Scientist: The target is a CNP1-like family protein from Tepidimonas, possibly a single domain of it, and the binder is a nanobody.

Target sequence: MPFVVSVNSQLRFGVDPASVTLGPDGVIRYVIVAQSASGALNAWYEGLRCTTAQVKTYAHWNPGPPGEWRPNPGAEWRNLGGEFASRPAVALARNGFCDGPTPNGRPADMLRALRVGKPER

Starting nanobody: QVQLQESGGGLVQPGGSLRLSCAASGRTSGSLSMSWFRQAPGKEREFVAVAFSFLGLTFYADSVQGRFTVSRDDAKNTVYLQMNSLKPEDTAVYYCAIDLPITDDEIVRYWGQGTQVTVSA

The predicted pose of the binder on its target:
């Protein structure tokens, strides 16, 4: 399902529901896909920590031959409020994945909250 | 612990159509992508298509763009490949693949057993 990152964004974002997990480490992991107005597609695999408000990008999909996920082993945790924060991760945290400093239930609960898309809940 | 089972292959004349299915079973939660590859005799396995379940976002190899359509049914953990306007050059064993994270830094690809597609008069 698509989710809104910015009300005026020209990029369309979605999270892959089959990818969403909550690990015993408290990290929510998922695949984000973004489409530009020209139809260009990007996909990446992220982890979100609600407790510390941090995000980490683990890998990117490379559509070139042969078509593969490329890990990013040098990646570091970045603050959601920081200058270089992942805008999609902020939207996910606010609109379904986090209940304040805690994960919002199980992955099914998170996805259900995201589908209704209402932060007033 | 993931098992993939392809079906729907066969012999078809040029210009014909086939629909391949790939059902995933076992530990599929948290998968990053499901995709199709093919391998012609004496050649390297090559990428055909990938489906991200949300938004219907897809990538295709140039050689199949406009003729092949990939789709995904998350409820059944199944990916499909609709192949239209088949050419002799499409003759190959078609493999389904699923990408799963093992660690934050390691992604493992699991393969199905393959299904033969033969396009000839």
């Amino acid at each position: 399902m698509p989710f809104v990152v910015s009300v005026n964004s020209q990029l369309r974002f979605g999270v892959d529901p089959a990818s969403v997990t909550l690990g015993p480490d408290g990290v929510i992991r998922y695949v984000i896909v973004a489409q530009s107005a020209s139809g260009a597609l990007n996909a990446w695999y992220e982890g979100l920590r609600c407790t510390t408000a941090q995000v980490k990008t683990y890998a990117h999909w490379n559509p070139g031959p042969p078509g593969e996920w490329r890990p990013n082993p040098g990646a570091e945790w970045r603050n959601l409020g920081g200058e270089f924060a992942s805008r999609p991760a902020v939207a996910l945290a606010r609109n379904g994945f986090c209940d304040g400093p805690t994960p919002n239930g199980r992955p099914a609960d998170m996805l259900r909250a995201l589908r209704v898309g209402k932060p007033e809940r | 612990q993931v098992q993939l089972q392809e079906s729907g292959g066969g012999l078809v004349q040029p210009g014909g159509s086939l629909r391949l299915s790939c059902a995933a079973s076992g530990r599929t939660s948290g998968s990053l992508s499901m995709s199709w590859f093919r391998q012609a005799p004496g050649k390297e396995r090559e990428f055909v298509a990938v489906a991200f379940s949300f938004l219907g976002l897809t990538f295709y190899a140039d050689s199949v763009q406009g003729r092949f359509t990939v789709s995904r049914d998350d409820a059944k953990n199944t990916v499909y490949l609709q192949m239209n306007s088949l050419k002799p050059e499409d003759t190959a064993v078609y493999y389904c693949a699923i990408d799963l994270p093992i660690t934050d830094d390691e992604i493992v690809r699991y393969w199905g057993q393959g299904t033969q597609v033969t396009v000839s008069a």

What does the site look like?

Colleague: It lies mostly on strands, with hydrophobic and aromatic target residues such as Val31, Val33, Leu41, Tyr45, Trp61 and Trp69. It also takes in a loop carrying Pro63, Pro66 and Gly67, and the charged Asp16 and Arg29. All the structures and outcomes here are computed, and none is measured. Numbering is sequential along each chain, with no antibody scheme.

Scientist: Each design is compared with the parent, the best one so far. What does p.Phe52Arg do in the nanobody's CDR2?

Colleague: Predicted affinity is lower. The parent's Phe52 sits among the target's Val31, Val33, Ala43, Trp61 and Trp69, and with arginine the complex cannot be modelled reliably. A charge is probably costly to bury in such nonpolar surroundings. Phe52 stays.

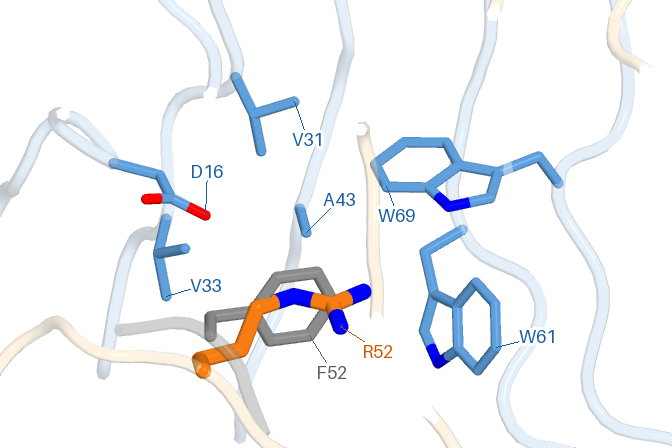
The mutation p.Phe52Arg near the target's Val31, Val33, Trp61 and Trp69, with the old side chain gray, the new one orange and target residues blue. Here and below, any dashes link polar atoms that lie close in one sampled model; only those that persist from model to model count as bonds in the text.

Scientist: What about p.Pro101Met in CDR3?

Colleague: Predicted affinity decreases sharply. Pro101 rests against the target's Tyr45, whereas the methionine design has no dependable binding geometry. Proline offers a compact surface for an aromatic ring and also restrains the backbone, so a long, flexible side chain may sacrifice both fit and loop shape.

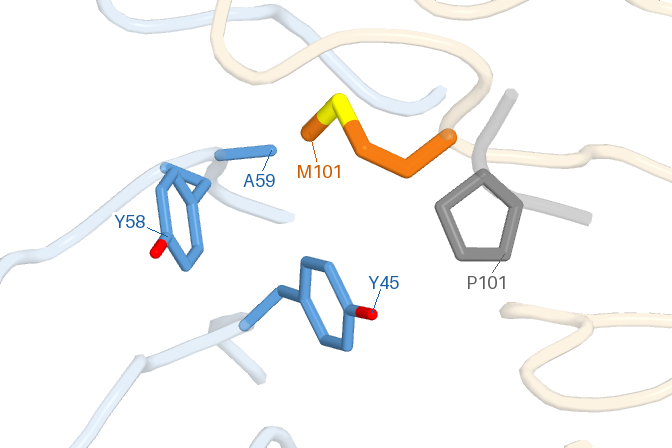
The mutation p.Pro101Met with the target's Tyr45, Tyr58 and Ala59.

Scientist: And p.Phe52His together with p.Asp99Glu in CDR3?

Colleague: That design scores far below the parent, and its placement on the target is uncertain. Histidine puts a smaller, polar ring where Phe52 meets the hydrophobic patch, while glutamate lengthens a side chain that lies against the target's Trp69. This pair alone cannot tell us which matters more.

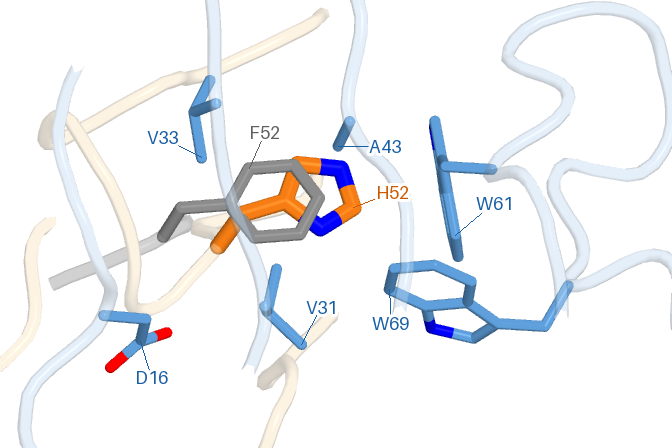
The mutation p.Phe52His, with the variant laid onto the parent's pose, near the target's Val31, Val33, Trp61 and Trp69.

Scientist: How does p.Phe52Tyr fare?

Colleague: It is predicted to diminish binding greatly, and no trustworthy pose emerges. Tyrosine keeps the ring and adds only a hydroxyl. I infer that the space between the target's valines and tryptophans lacks either room for that group or a hydrogen-bond partner.

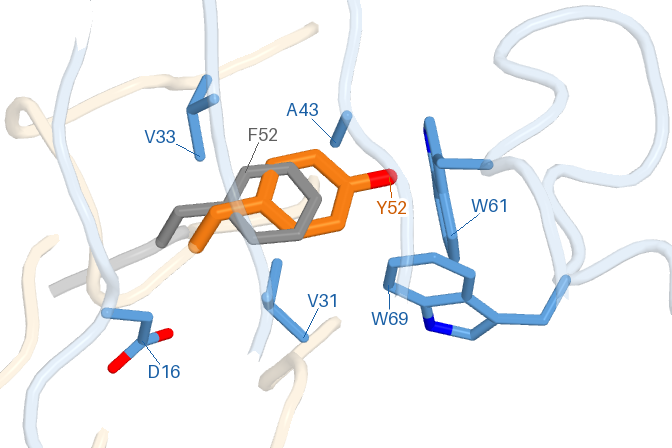
The mutation p.Phe52Tyr, with the variant laid onto the parent's pose, near the target's Val31, Ala43, Trp61 and Trp69.

Scientist: What happens with p.Phe52His alone?

Colleague: Predicted affinity is much lower, again without a reliable pose. Histidine is therefore enough to cause a large drop, and the effect of Glu99 remains unknown. Taken with arginine and tyrosine, this suggests that the target favors a wholly nonpolar ring here, and that being aromatic is not sufficient.

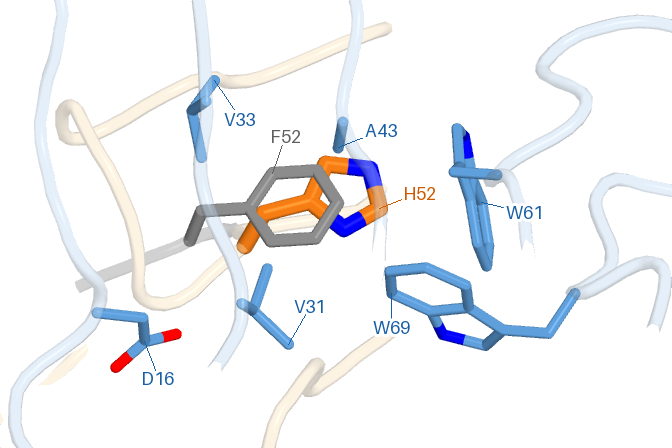
The mutation p.Phe52His, with the variant laid onto the parent's pose, near the target's Val33, Ala43, Trp61 and Trp69.

Scientist: What does p.Ile107Leu do in CDR3?

Colleague: It scores below the parent. Both isomers lie against the target's Trp69. Elsewhere, the nanobody's Asp74 is no longer close to the target's Asp16, which should if anything ease repulsion. The contacts don't explain the decline, though the different branching may fit the tryptophan less well.

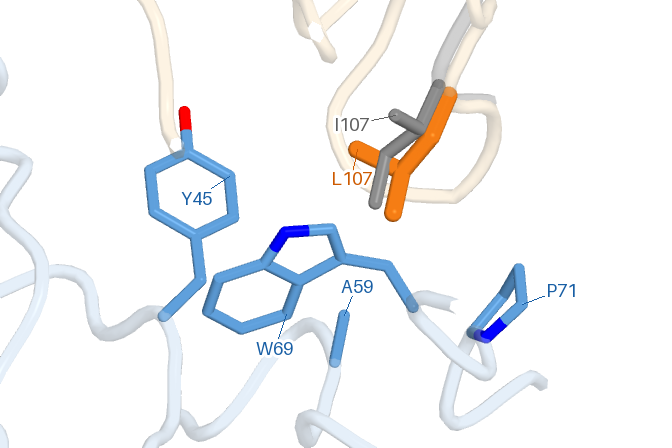
The mutation p.Ile107Leu with the target's Tyr45, Ala59, Trp69 and Pro71.

Scientist: How about p.Ser31Thr in CDR1?

Colleague: Predicted affinity increases, and this design becomes the parent. Serine and threonine both just graze the target's Ala18 and Ser19, so no new contact accounts for the gain. Threonine keeps the hydroxyl and adds a methyl group, which might steady the loop.

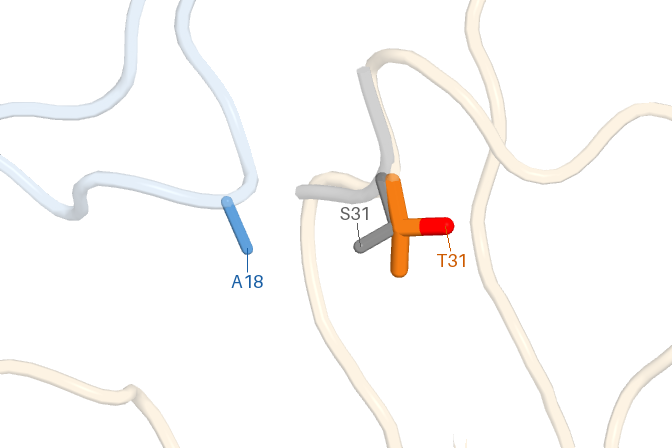
The mutation p.Ser31Thr beside the target's Ala18.

Scientist: What comes of p.Gly30Glu in CDR1 with p.Phe54Met in CDR2?

Colleague: Together they are predicted to diminish binding. Gly30 brushes the target's Ala18, Ser19 and Thr21, while glutamate brushes only Thr21. Phe54 leans on the target's Met1 and Pro2, but methionine finds no lasting partner. The nanobody's Phe52 also loses its contact with Val31, and its Arg72 loses a salt bridge to Asp16. The disturbance seems to spread beyond the mutated positions, although neither mutation can be singled out. Both are dropped.

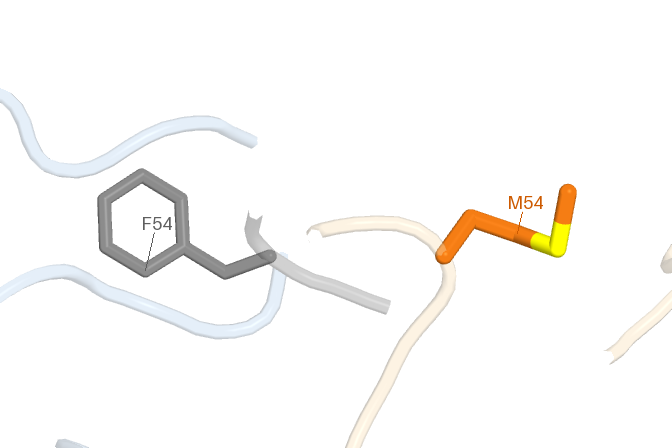
The mutation p.Phe54Met, with the old binder laid onto the new pose and no target residue close enough to be drawn.

Scientist: And p.Ile107Val?

Colleague: Here predicted affinity is lower. Valine still reaches the target's Trp69 and branches as isoleucine does, but has one carbon fewer. Since leucine also falls short, the position may need both the size and the shape of isoleucine, which stays.

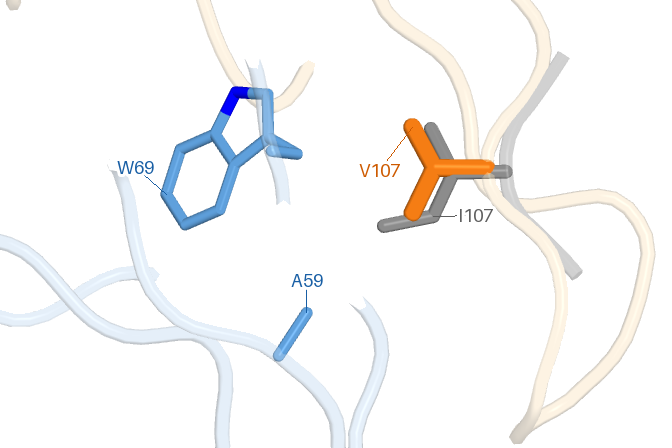
The mutation p.Ile107Val with the target's Ala59 and Trp69.

Scientist: What about p.Ser33Arg in CDR1 combined with p.Phe52Gly?

Colleague: Predicted affinity decreases steeply, and the modelled complex is unreliable. The parent's Ser33 sits against the target's Trp69 and hydrogen-bonds to it, in a spot where arginine may be too bulky. Glycine removes the entire ring that meets Val31, Ala43, Trp61 and Trp69. Either mutation could plausibly do the damage.

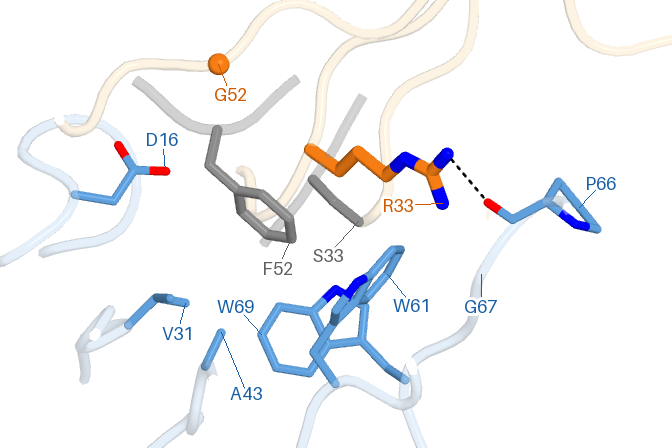
The mutations p.Phe52Gly and p.Ser33Arg near the target's Val31, Ala43, Trp61 and Trp69.

Scientist: How do p.Thr103Ser and p.Val108Arg, both in CDR3, turn out?

Colleague: The design scores above the parent and replaces it, so both mutations carry forward. Neither position makes a persistent contact with the target before or after, which leaves the gain unexplained by contacts. An effect on loop conformation or surface charge is possible, but the credit belongs to the pair.

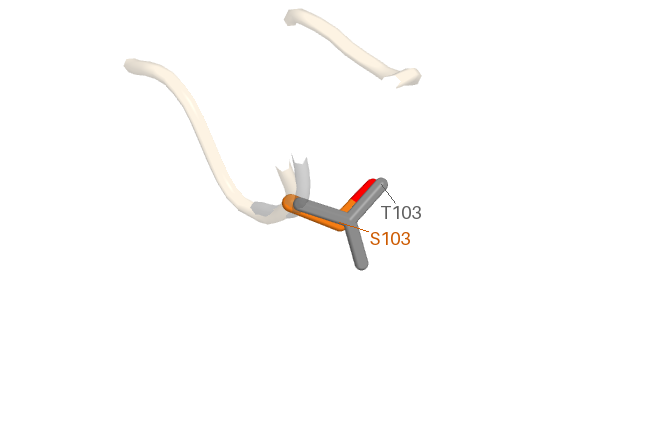
The mutation p.Thr103Ser, with no target residue close enough to be drawn.

Scientist: What does p.Leu55Gly do in CDR2?

Colleague: Predicted affinity is essentially unchanged. Leu55 only skims the target's Arg12, and glycine gives up even that. So marginal a contact apparently contributes little. With nothing gained, the parent keeps Leu55.

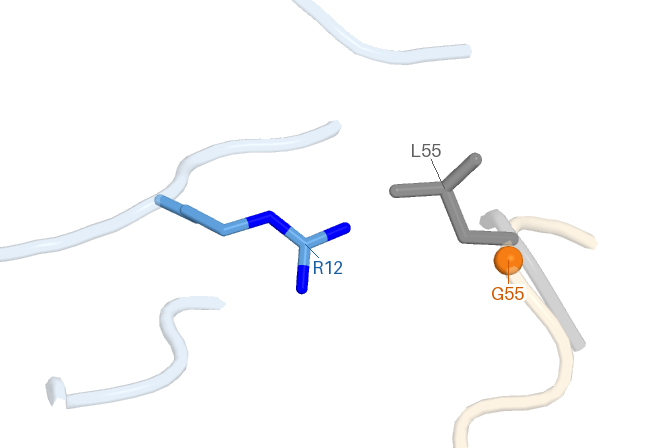
The mutation p.Leu55Gly beside the target's Arg12.

Scientist: And p.Asp99Ser with p.Arg108Val?

Colleague: This pair is predicted to diminish binding substantially. Asp99 lies against the target's Trp69, which the shorter serine hardly reaches. Position 108 returns to valine and still has no steady partner. The nanobody's Asp74 is also no longer near the target's Asp16, but any relief of repulsion fails to compensate. Weaker packing on Trp69 is a plausible cause, though the reversal at 108 may contribute. Asp99 and Arg108 stay.

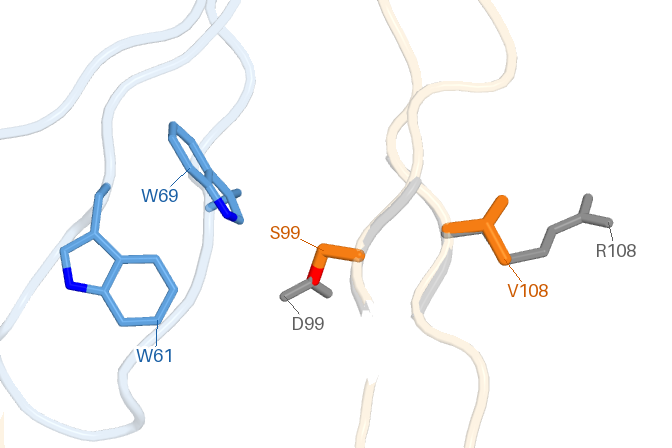
The mutations p.Asp99Ser and p.Arg108Val, shown with the target's Trp61 and Trp69.

Scientist: What happens with p.Leu57Phe in CDR2?

Colleague: It is predicted to boost binding, and the design becomes the parent. Phenylalanine meets the same target residues as leucine, Val33 and Leu41. Its broader ring probably covers these nonpolar side chains more fully, improving an existing contact.

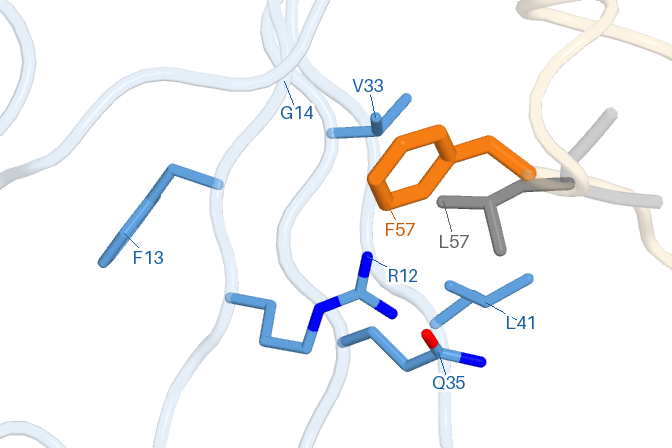
The mutation p.Leu57Phe near the target's Val33, Gln35 and Leu41.

Scientist: How about p.Phe57Asp with p.Arg109Leu in CDR3?

Colleague: The result scores far below the parent. Aspartate still touches the target's Val33 and Leu41, but sets a charge against a hydrophobic surface, a reminder that a contact need not be favorable. Meanwhile, Arg109 hydrogen-bonds to the backbone of the target's Gly67, and leucine loses that bond and any stable contact. Both changes look costly, and their shares cannot be separated.

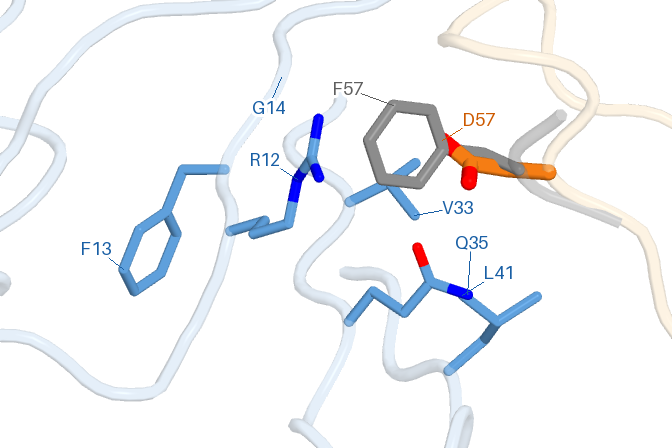
The mutation p.Phe57Asp near the target's Val33, Gln35 and Leu41.

Scientist: What does p.Leu32Tyr do in CDR1?

Colleague: Predicted affinity is far lower. Leu32 nestles among the target's Val31, Tyr45 and Trp69, while the tyrosine design has no convincing pose. A longer, rigid side chain with a polar tip probably doesn't fit that space, so Leu32 stays.

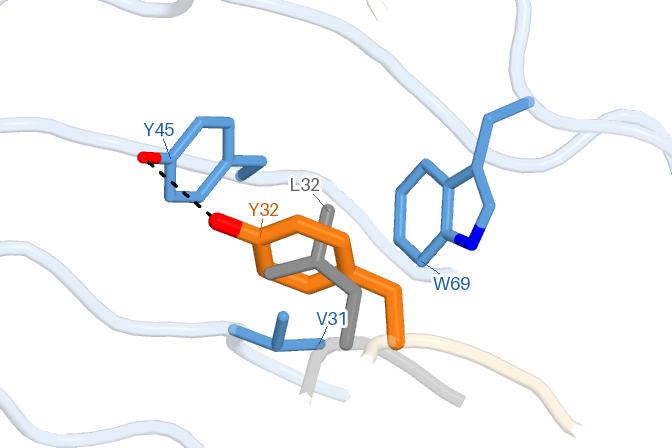
The mutation p.Leu32Tyr with the target's Val31, Tyr45 and Trp69.

Scientist: Which design is best overall?

Colleague: The one carrying p.Ser31Thr, p.Leu57Phe, p.Thr103Ser and p.Val108Arg. Its predicted affinity is much higher than the starting nanobody's, and its interface is modelled with confidence.

Final sequence: QVQLQESGGGLVQPGGSLRLSCAASGRTSGTLSMSWFRQAPGKEREFVAVAFSFLGFTFYADSVQGRFTVSRDDAKNTVYLQMNSLKPEDTAVYYCAIDLPISDDEIRRYWGQGTQVTVSA

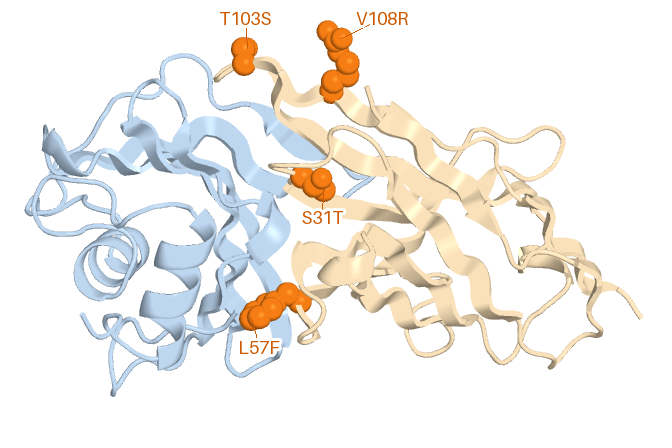
The whole final complex, with the target pale blue, the binder pale orange and the side chains that differ from the start as orange spheres.

Scientist: So what does this target want from a binder?

Colleague: The predictions favor a close, largely nonpolar fit around the target's Trp69, Trp61, Tyr45, Val31 and Val33. On the nanobody, that means phenylalanine at 52, leucine at 32, proline at 101 and isoleucine at 107. At 57, phenylalanine is favored over leucine for covering the target's Val33 and Leu41.

The nanobody's Ser33 and Asp99 also meet Trp69, and its Arg109 bonds to the target's Gly67 backbone. All look worth keeping, though they change only in paired mutations. Its Phe47, Val50 and Phe59 lie against the target's Trp61, and its Asp104 forms a salt bridge with the target's Arg29, but no design tests these. Away from the core, the predictions favor Thr31 and the Ser103 and Arg108 pair, for reasons the contacts don't reveal.

They argue against polar or charged side chains at 52 and probably 57, a bulky ring at 32, a flexible replacement for Pro101, and even small changes of shape at 107.